The target is the EthD family reductase from Cobetia crustatorum: MIKVNVLYPNGPQATFDFDYYRNTHLPLVAELLGDALQDKHVEMGLDASPGGEKAPYIAIGSLYFATVEAFHASLGPHAEQLMADVINFTNTQPSFQVSELL
The starting binder is a nanobody, numbered sequentially along the chain shown: EVQLVESGGGLVQAGESLRLSCAASGSTDDIFLMGWYRQPPGKQREGVAAITSKGIALYAESVKGRFAISKANAKNTVYLQMNSLRPEDTAVYYCKVFLIIDGYWGQGTQVTVSS

Predicted starting complex, target first:
Amino acid sequence: MIKVNVLYPNGPQATFDFDYYRNTHLPLVAELLGDALQDKHVEMGLDASPGGEKAPYIAIGSLYFATVEAFHASLGPHAEQLMADVINFTNTQPSFQVSELL
Amino acid sequence: EVQLVESGGGLVQAGESLRLSCAASGSTDDIFLMGWYRQPPGKQREGVAAITSKGIALYAESVKGRFAISKANAKNTVYLQMNSLRPEDTAVYYCKVFLIIDGYWGQGTQVTVSS
Repeated sequence: MIKVNVLYPNGPQATFDFDYYRNTHLPLVAELLGDALQDKHVEMGLDASPGGEKAPYIAIGSLYFATVEAFHASLGPHAEQLMADVINFTNTQPSFQVSELL
Repeated sequence: EVQLVESGGGLVQAGESLRLSCAASGSTDDIFLMGWYRQPPGKQREGVAAITSKGIALYAESVKGRFAISKANAKNTVYLQMNSLRPEDTAVYYCKVFLIIDGYWGQGTQVTVSS
């Protein structure tokens, strides 16, 4: 199983609209990617590290696929639309990590 | 590296229009999305509008029906037509470009809408 993390960096100017992401953005992802998308969620960064440091990410989106091929094939036709939607929920520049669950 | 130059800001009365432009230069081949954010006085930057390389436009709810984003064909220049301006549209407007890994901001252009 493959996990795709979309990492939204924290910072003094960072904003993230969790209601839009949960109620509009993630449903749009599920609609466009269809059965290739096996699960989805979003995580809110907490300033709860042992040293009291700010969370390095204001938010982390998680998407799950059976394989890297399934991820690329389902995302490719829709990547521009999904990335353009970023203006509706964050002022951050996301980064991406593709990982295999062991 | 990408450099962005915004222009077209100014002082206008409520109900008037402005047109912003943003020209991208440098390593522009991998830009897939260009857009506008704004920072109202005392607030954080918020998204306004974006347009993809294929011409798909998206808008923040607060500006739908009043603002229109467009791009010049085969150029890395985007325009924001701002109609029916309101005092709450007063902000510094920033152009942003998105590459897969990186993003770049312009220096900003002031828009002030008086009542």
Everything below was computed, structures and rankings alike; nothing was measured, so whether any of these designs really binds is unknown.

The first candidate carried I100R and G103H, both in the binder's CDR3 loop. In the starting design, which was also the first working design, I100 made slight contact with the target's Q93 and F96, and G103 made slight contact with Q93. The candidate ranked far worse, and the working design stayed as it was. The model could not settle on a reliable placement for it, so there were no new contacts to read. One possible reason is bulk: G103H put a ring where glycine has no side chain at all.

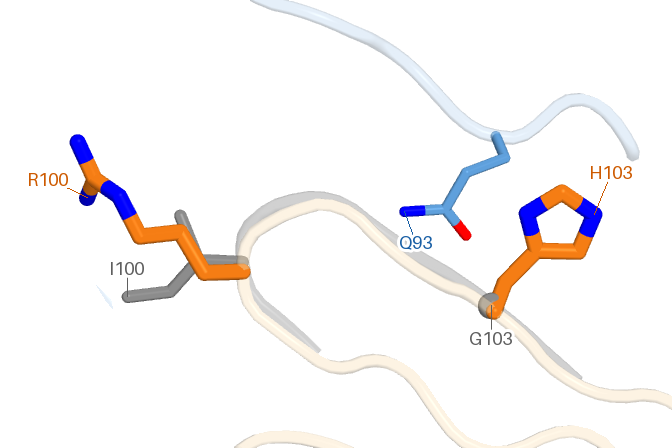
Close-up of I100R and G103H, the variant laid onto the earlier design's pose, with target residue Q93 drawn; the old side chains are gray, the new ones orange and the target blue. Only one of the repeated predictions is pictured each time, with dashes for its possible hydrogen bonds; only those that persist from model to model count as bonds in the text.

Next came F32R + F98N + G103A. F32, in CDR1, rested against target M83; F98, in CDR3, rested against target V86; G103 lightly met Q93. Together the three substitutions made a far poorer predicted binder, and none was kept. Again the modelled pose was unreliable. Two aromatic side chains facing greasy target residues had become polar, which probably hurt, though the candidate cannot say which substitution mattered most.

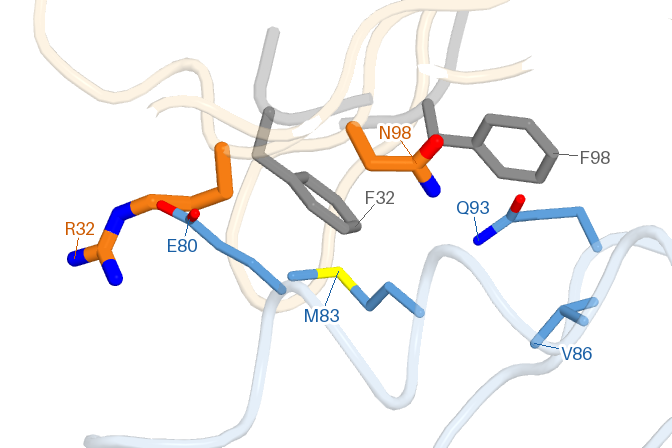
Close-up of F32R and F98N, with target residues E80, M83, V86 and Q93 drawn.

The third candidate combined K54D + L58G in CDR2 with I100F in CDR3. K54 lay against target E80 and its backbone hydrogen-bonded to that residue, L58 packed against target A84, and I100 had only its light touch on Q93 and F96. The predicted effect was strongly negative, so the working design was unchanged. No dependable pose emerged. K54D may have contributed by setting one acid near another, E80, but the three changes were not separated.

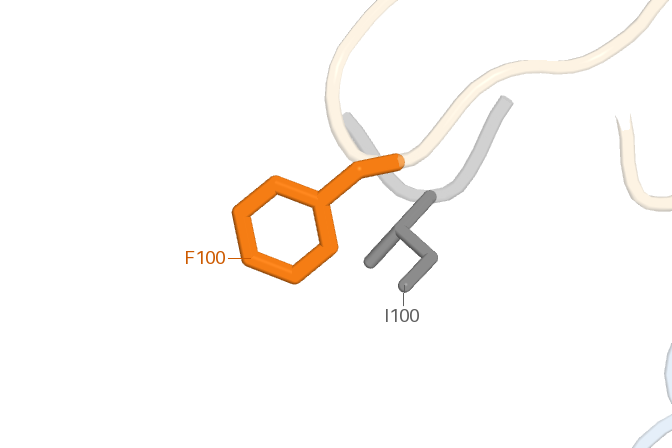
Close-up of I100F, the variant laid onto the earlier design's pose, with no target residue close enough to be drawn.

L33F + T52Y + D102L followed, one substitution in each CDR. L33 packed against target A84. T52 both hydrogen-bonded to and packed against E80, while the backbone of D102 hydrogen-bonded to Q93. This candidate was predicted to diminish binding severely and was set aside, its placement too uncertain to interpret. All three new side chains differ in size or polarity from the old ones, and tyrosine in place of the small T52 may have been too large.

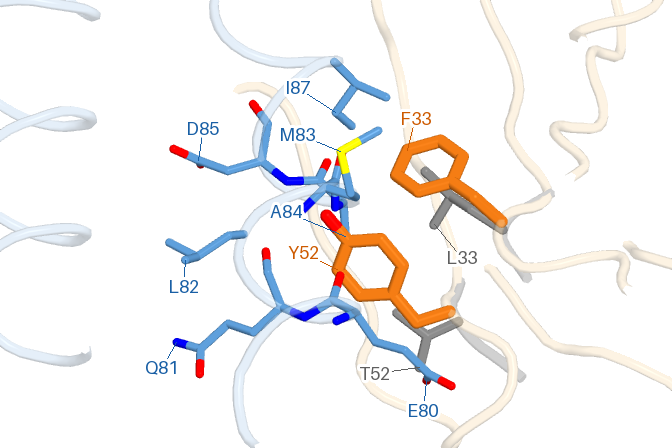
Close-up of T52Y and L33F, the variant laid onto the earlier design's pose, with target residues E80, Q81, L82, M83, A84, D85 and I87 drawn.

I100P then tested position 100 by itself. The isoleucine, in CDR3, still made only slight contact with target Q93 and F96. The candidate ranked about level with the working design, which was retained. P100 kept a faint contact with F96 and lost the one with Q93. With so little contact at stake, a near-neutral result is unsurprising.

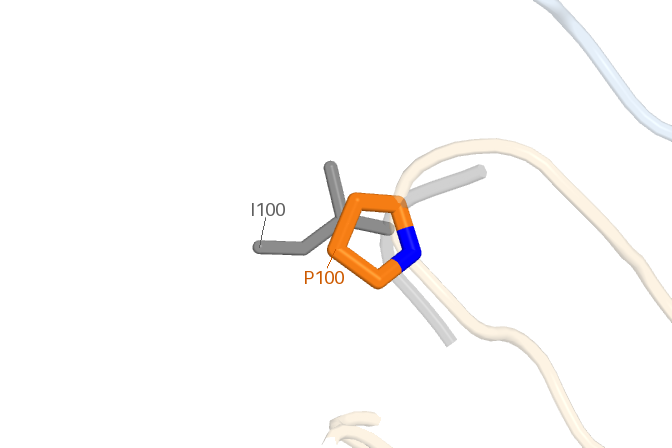
Close-up of I100P, with no target residue close enough to be drawn.

The next candidate joined K54R in CDR2 to L99G and D102P in CDR3. K54 packed on target E80 and met it through a backbone hydrogen bond; L99 lightly met Q93, and the backbone of D102 hydrogen-bonded to Q93. It ranked far worse, leaving the working design in place. The pose could not be trusted. K54R preserved the positive charge near E80, so the CDR3 changes are the likelier source of trouble: glycine loosens a loop and proline stiffens it.

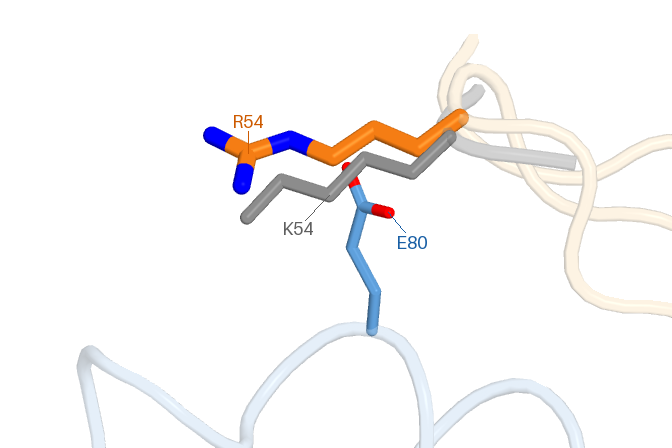
Close-up of K54R, with target residue E80 drawn.

F98W changed a single CDR3 residue, the phenylalanine that packed against target V86. This candidate ranked better and became the working design. W98 still packed against V86 and now reached I87 as well. Tryptophan's larger aromatic surface probably suited this greasy part of the target helix.

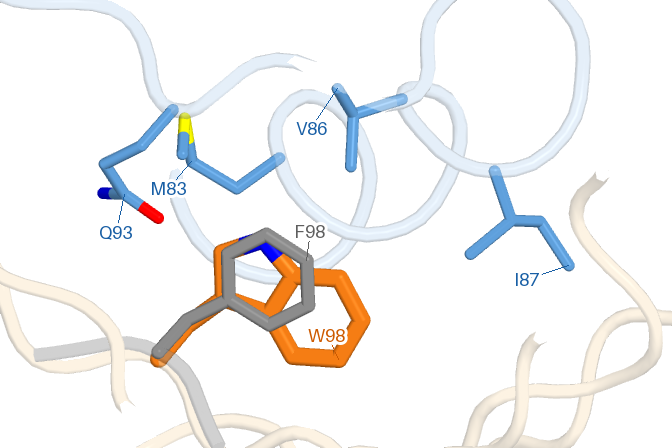
Close-up of F98W, with target residues M83, V86, I87 and Q93 drawn.

On top of F98W, a candidate added K54R + L58A, both in CDR2. In the new working design K54 had only a slight contact with target E80, while L58 packed against A84. The pair was predicted to boost binding by a large margin, and both substitutions were carried forward. R54 packed against E80 and formed a salt bridge with it; A58 still packed against A84. A hydrogen bond from S53 to E80 was lost. The salt bridge is a plausible reason for the gain, but the share owed to L58A is unknown.

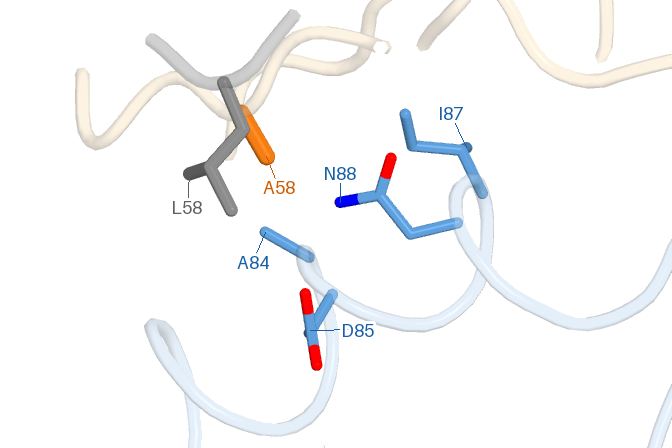
Close-up of L58A, with target residues A84, D85, I87 and N88 drawn.

D102I replaced the CDR3 aspartate whose backbone hydrogen-bonded to target Q93. Alone, it made a far poorer predicted binder, and D102 was kept. I102 had just a light touch on Q93, without the hydrogen bond. Losing that bond, and putting a greasy side chain beside a polar residue, likely explains much of the drop.

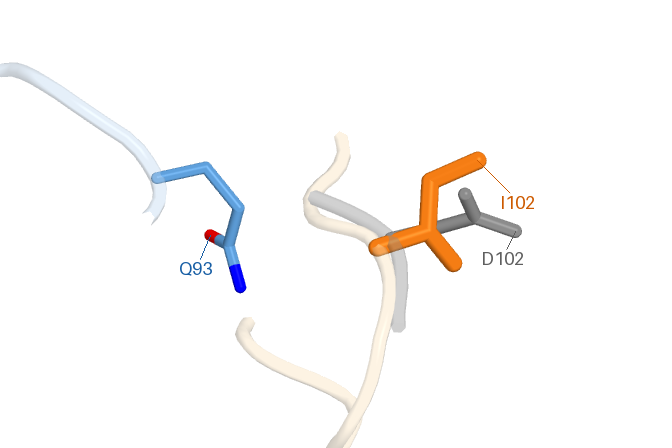
Close-up of D102I, with target residue Q93 drawn.

T52Y + R54Y + D102Q came next. T52 hydrogen-bonded to and packed on target E80, R54 held its salt bridge with the same residue, and the backbone of D102 hydrogen-bonded to Q93. The predicted effect was strongly negative, and the working design stood. No new contact could be read with confidence. R54Y removed the positive charge opposite E80, a reasonable suspect, though not one this group can isolate.

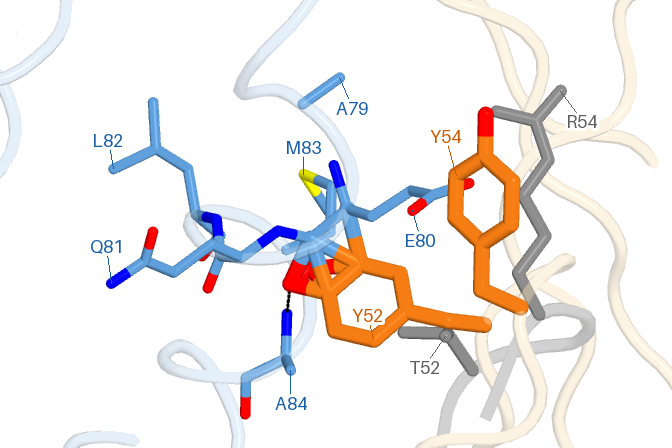
Close-up of T52Y and R54Y, with target residues A79, E80, Q81, L82, M83 and A84 drawn.

T52K then changed that CDR2 threonine alone, with its hydrogen bond and packing on target E80. On charge, lysine near a glutamate looks attractive. Yet the candidate ranked far worse, and T52 remained. Its pose was not reliable, so the contacts offer no direct explanation; lysine's length may simply not fit where a small threonine sat.

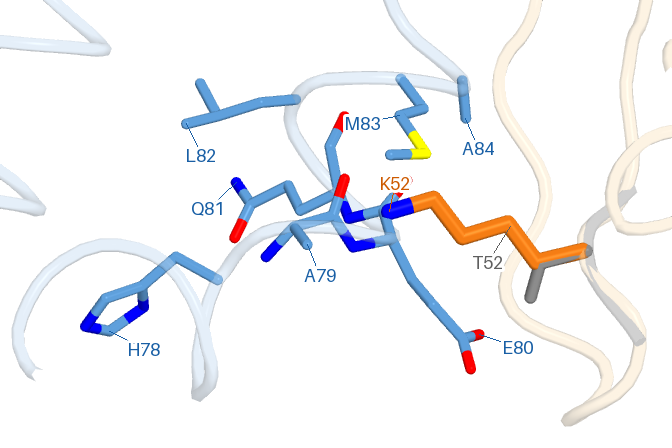
Close-up of T52K, the variant laid onto the earlier design's pose, with target residues H78, A79, E80, Q81, L82, M83 and A84 drawn.

G103R also stood alone, in CDR3, where glycine lightly met target Q93. It was predicted to diminish binding greatly and was not adopted. The model gave no trustworthy interface for it. Arginine is long and charged, and the site had previously held no side chain, so crowding is a fair inference.

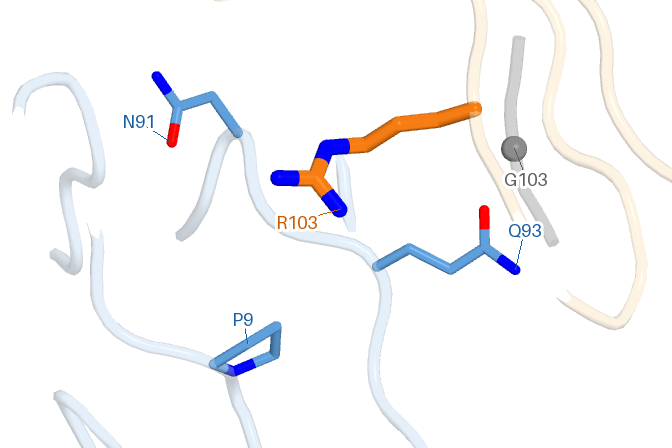
Close-up of G103R, with target residues P9, N91 and Q93 drawn.

One substitution in each CDR made up the next candidate: L33M + S53R + I101E. L33 packed on target A84, S53 had a slight contact with E80, and I101 a slight one with Q93. The candidate ranked better, and all three joined the working design. M33 packed on both M83 and A84; R53 still only grazed E80; E101 lightly met Q93, P94, S95 and F96. Methionine's wider greasy contact is one likely contributor, but the three effects were not separated.

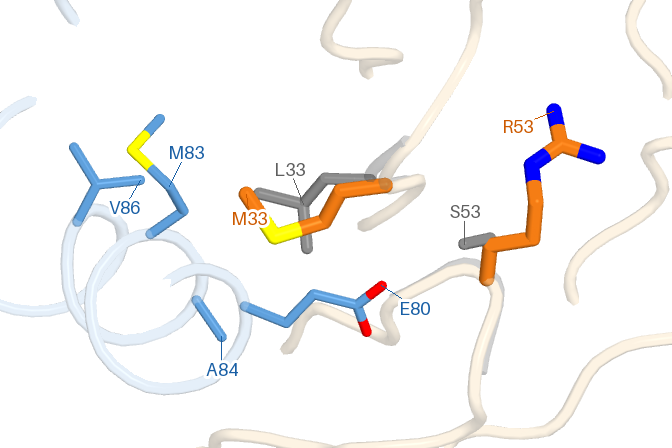
Close-up of L33M and S53R, with target residues E80, M83, A84 and V86 drawn.

G103T tried a smaller side chain at position 103, where glycine's contact with target Q93 was slight. It was a poorer predicted binder, though not drastically so, and glycine stayed. T103 did pack on Q93. I56 also gained packing on Q81, W105 gained packing on N91, and the K96 side chain hydrogen-bonded to the backbone of N91. Against that, Q44 lost its side-chain hydrogen bond to the backbone of P12 and its packing on Q13, and R45 lost its backbone hydrogen bond to N91. Even a modest side chain here seems to have shifted how the binder sat.

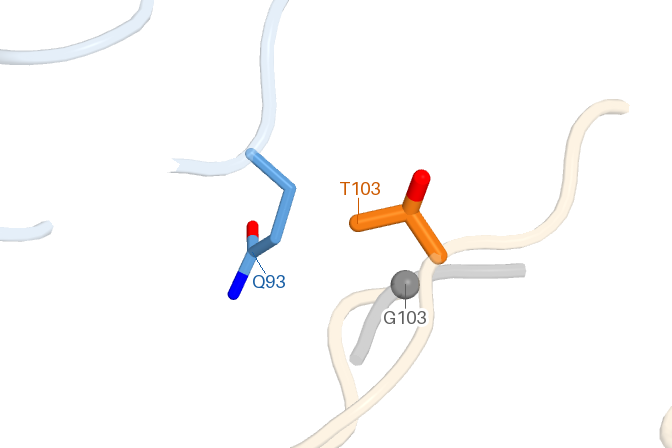
Close-up of G103T, with target residue Q93 drawn.

R53S + D102P returned position 53 to serine and put proline at 102. R53, in CDR2, had a slight contact with target E80; D102, in CDR3, had its backbone hydrogen bond to Q93. The candidate ranked far worse, so neither was kept. S53 touched E80 as lightly as before, and P102 met Q93 without the hydrogen bond. I56 packed on Q81, W98 packed on Q93, and the E101 backbone hydrogen-bonded to Q93, but the Q44 contacts with P12 and Q13 and the R45 bond to N91 disappeared. The lost D102 bond is the more likely cause, since the contact at 53 hardly changed.

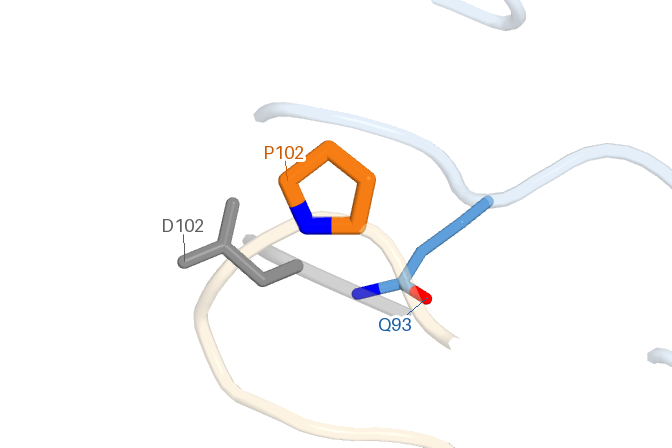
Close-up of D102P, with target residue Q93 drawn.

T52H + W98H + D102N altered three residues with established contacts: T52 with target E80, W98 with V86 and I87, and the D102 backbone with Q93. The result was a far poorer predicted binder, and the working design held. Its pose was too uncertain to show what replaced those contacts. Swapping tryptophan for the smaller, more polar histidine probably weakened the greasy contact, but the blame cannot be divided.

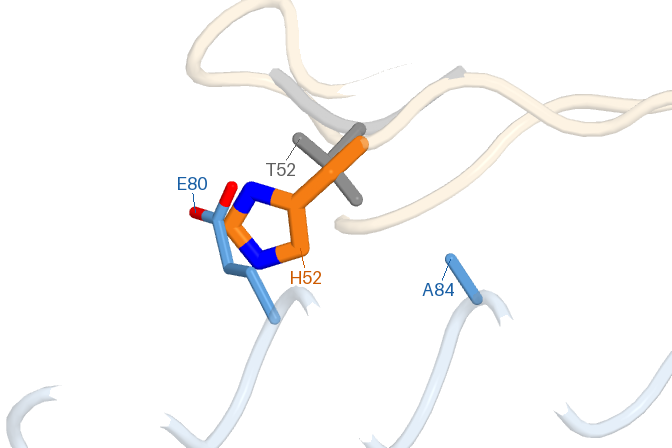
Close-up of T52H, the variant laid onto the earlier design's pose, with target residues E80 and A84 drawn.

T52K was tried again, now in the working design that also held L33M, S53R and I101E. T52 still hydrogen-bonded to and packed on target E80. Once more the candidate ranked far worse and was dropped, with no dependable pose. The changed surroundings had not made room for lysine, which again points to size rather than charge.

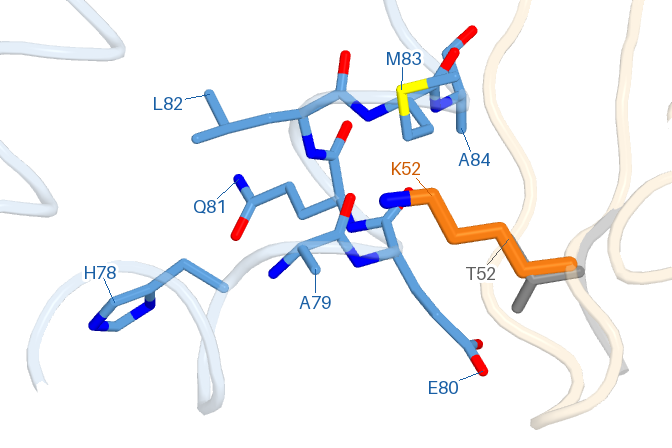
Close-up of T52K, the variant laid onto the earlier design's pose, with target residues H78, A79, E80, Q81, L82, M83 and A84 drawn.

A50T changed a small CDR2 residue that made slight contact with target I87. It was predicted to diminish binding sharply, and alanine was retained. On paper T50 gained contacts: its side chain hydrogen-bonded to the backbone of A84, and it packed on I87. However, A58 lost its packing on I87. The added bulk may have disturbed this close-fitting patch, though the contacts alone do not account for so large a drop.

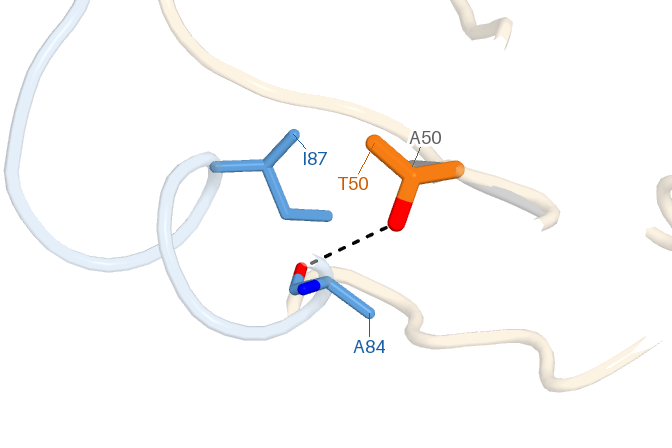
Close-up of A50T, with target residues A84 and I87 drawn.

G103R was also repeated in the updated working design, where G103 still lightly met target Q93. The predicted effect was again strongly negative, and glycine stayed. No reliable pose was found, and the same inference applies: a long, charged side chain is poorly accommodated here.

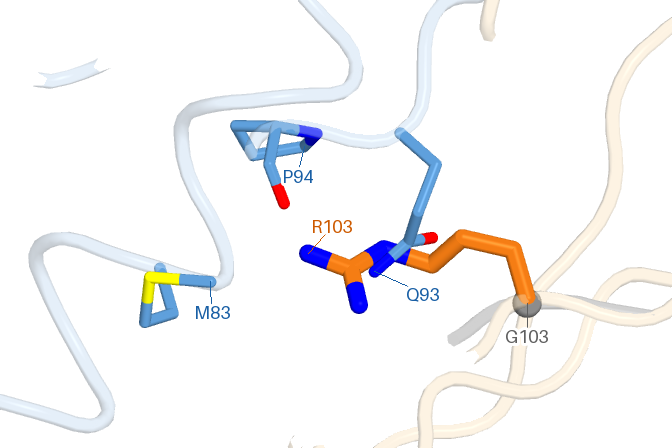
Close-up of G103R, the variant laid onto the earlier design's pose, with target residues M83, Q93 and P94 drawn.

The best design overall was therefore the one carrying L33M, S53R, K54R, L58A, F98W and I101E, which ranked far better than the start, with a confidently modelled interface: EVQLVESGGGLVQAGESLRLSCAASGSTDDIFMMGWYRQPPGKQREGVAAITRRGIAAYAESVKGRFAISKANAKNTVYLQMNSLRPEDTAVYYCKVWLIEDGYWGQGTQVTVSS

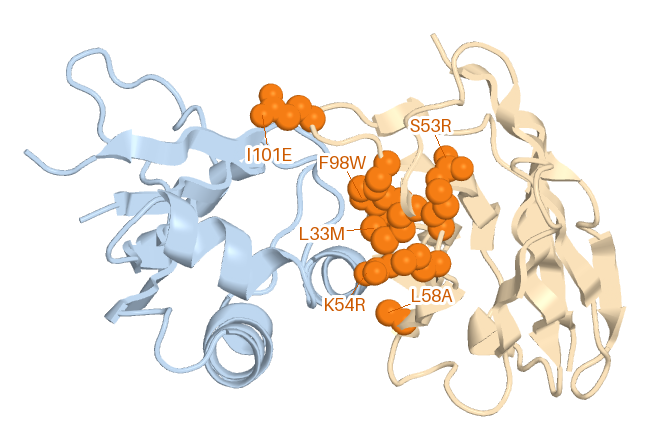
The whole final complex, with the target pale blue, the binder pale orange and the side chains that differ from the start shown as orange spheres.

What this target wants, as far as the predictions go, is a binder that matches three neighboring features. The first is the greasy helix surface of M83, A84, V86 and I87. Position 98 meets it best with a large aromatic; tryptophan was favored over phenylalanine when tested alone. F32 and M33 also lie here, and greasy side chains look sensible at both, though neither was tested alone. Positions 50 and 58 appear to need small residues: A50T fared badly by itself, while L58A was favored only alongside K54R.

The second feature is the acid E80. Arginine at 54 is the natural partner through its salt bridge, and an acid there is best avoided, with the caution that every change at 54 came in company. T52 should stay: lysine failed there twice on its own, and the larger tyrosine and histidine appeared only in failed groups. A positive charge near E80 is thus not enough; it must also fit.

The third is the polar Q93. The predictions favor keeping D102, whose backbone hydrogen-bonds to it. Isoleucine was poor there alone, and no group that changed this residue did well. G103 should remain glycine, since threonine was worse and arginine far worse. Position 100 matters less, at least for proline, and the separate value of S53R and I101E remains open. The framework residues Y37, Q44 and R45 also contact the target, around P12 to T15 and I87 to N91; they were never changed, so keeping them is the cautious choice.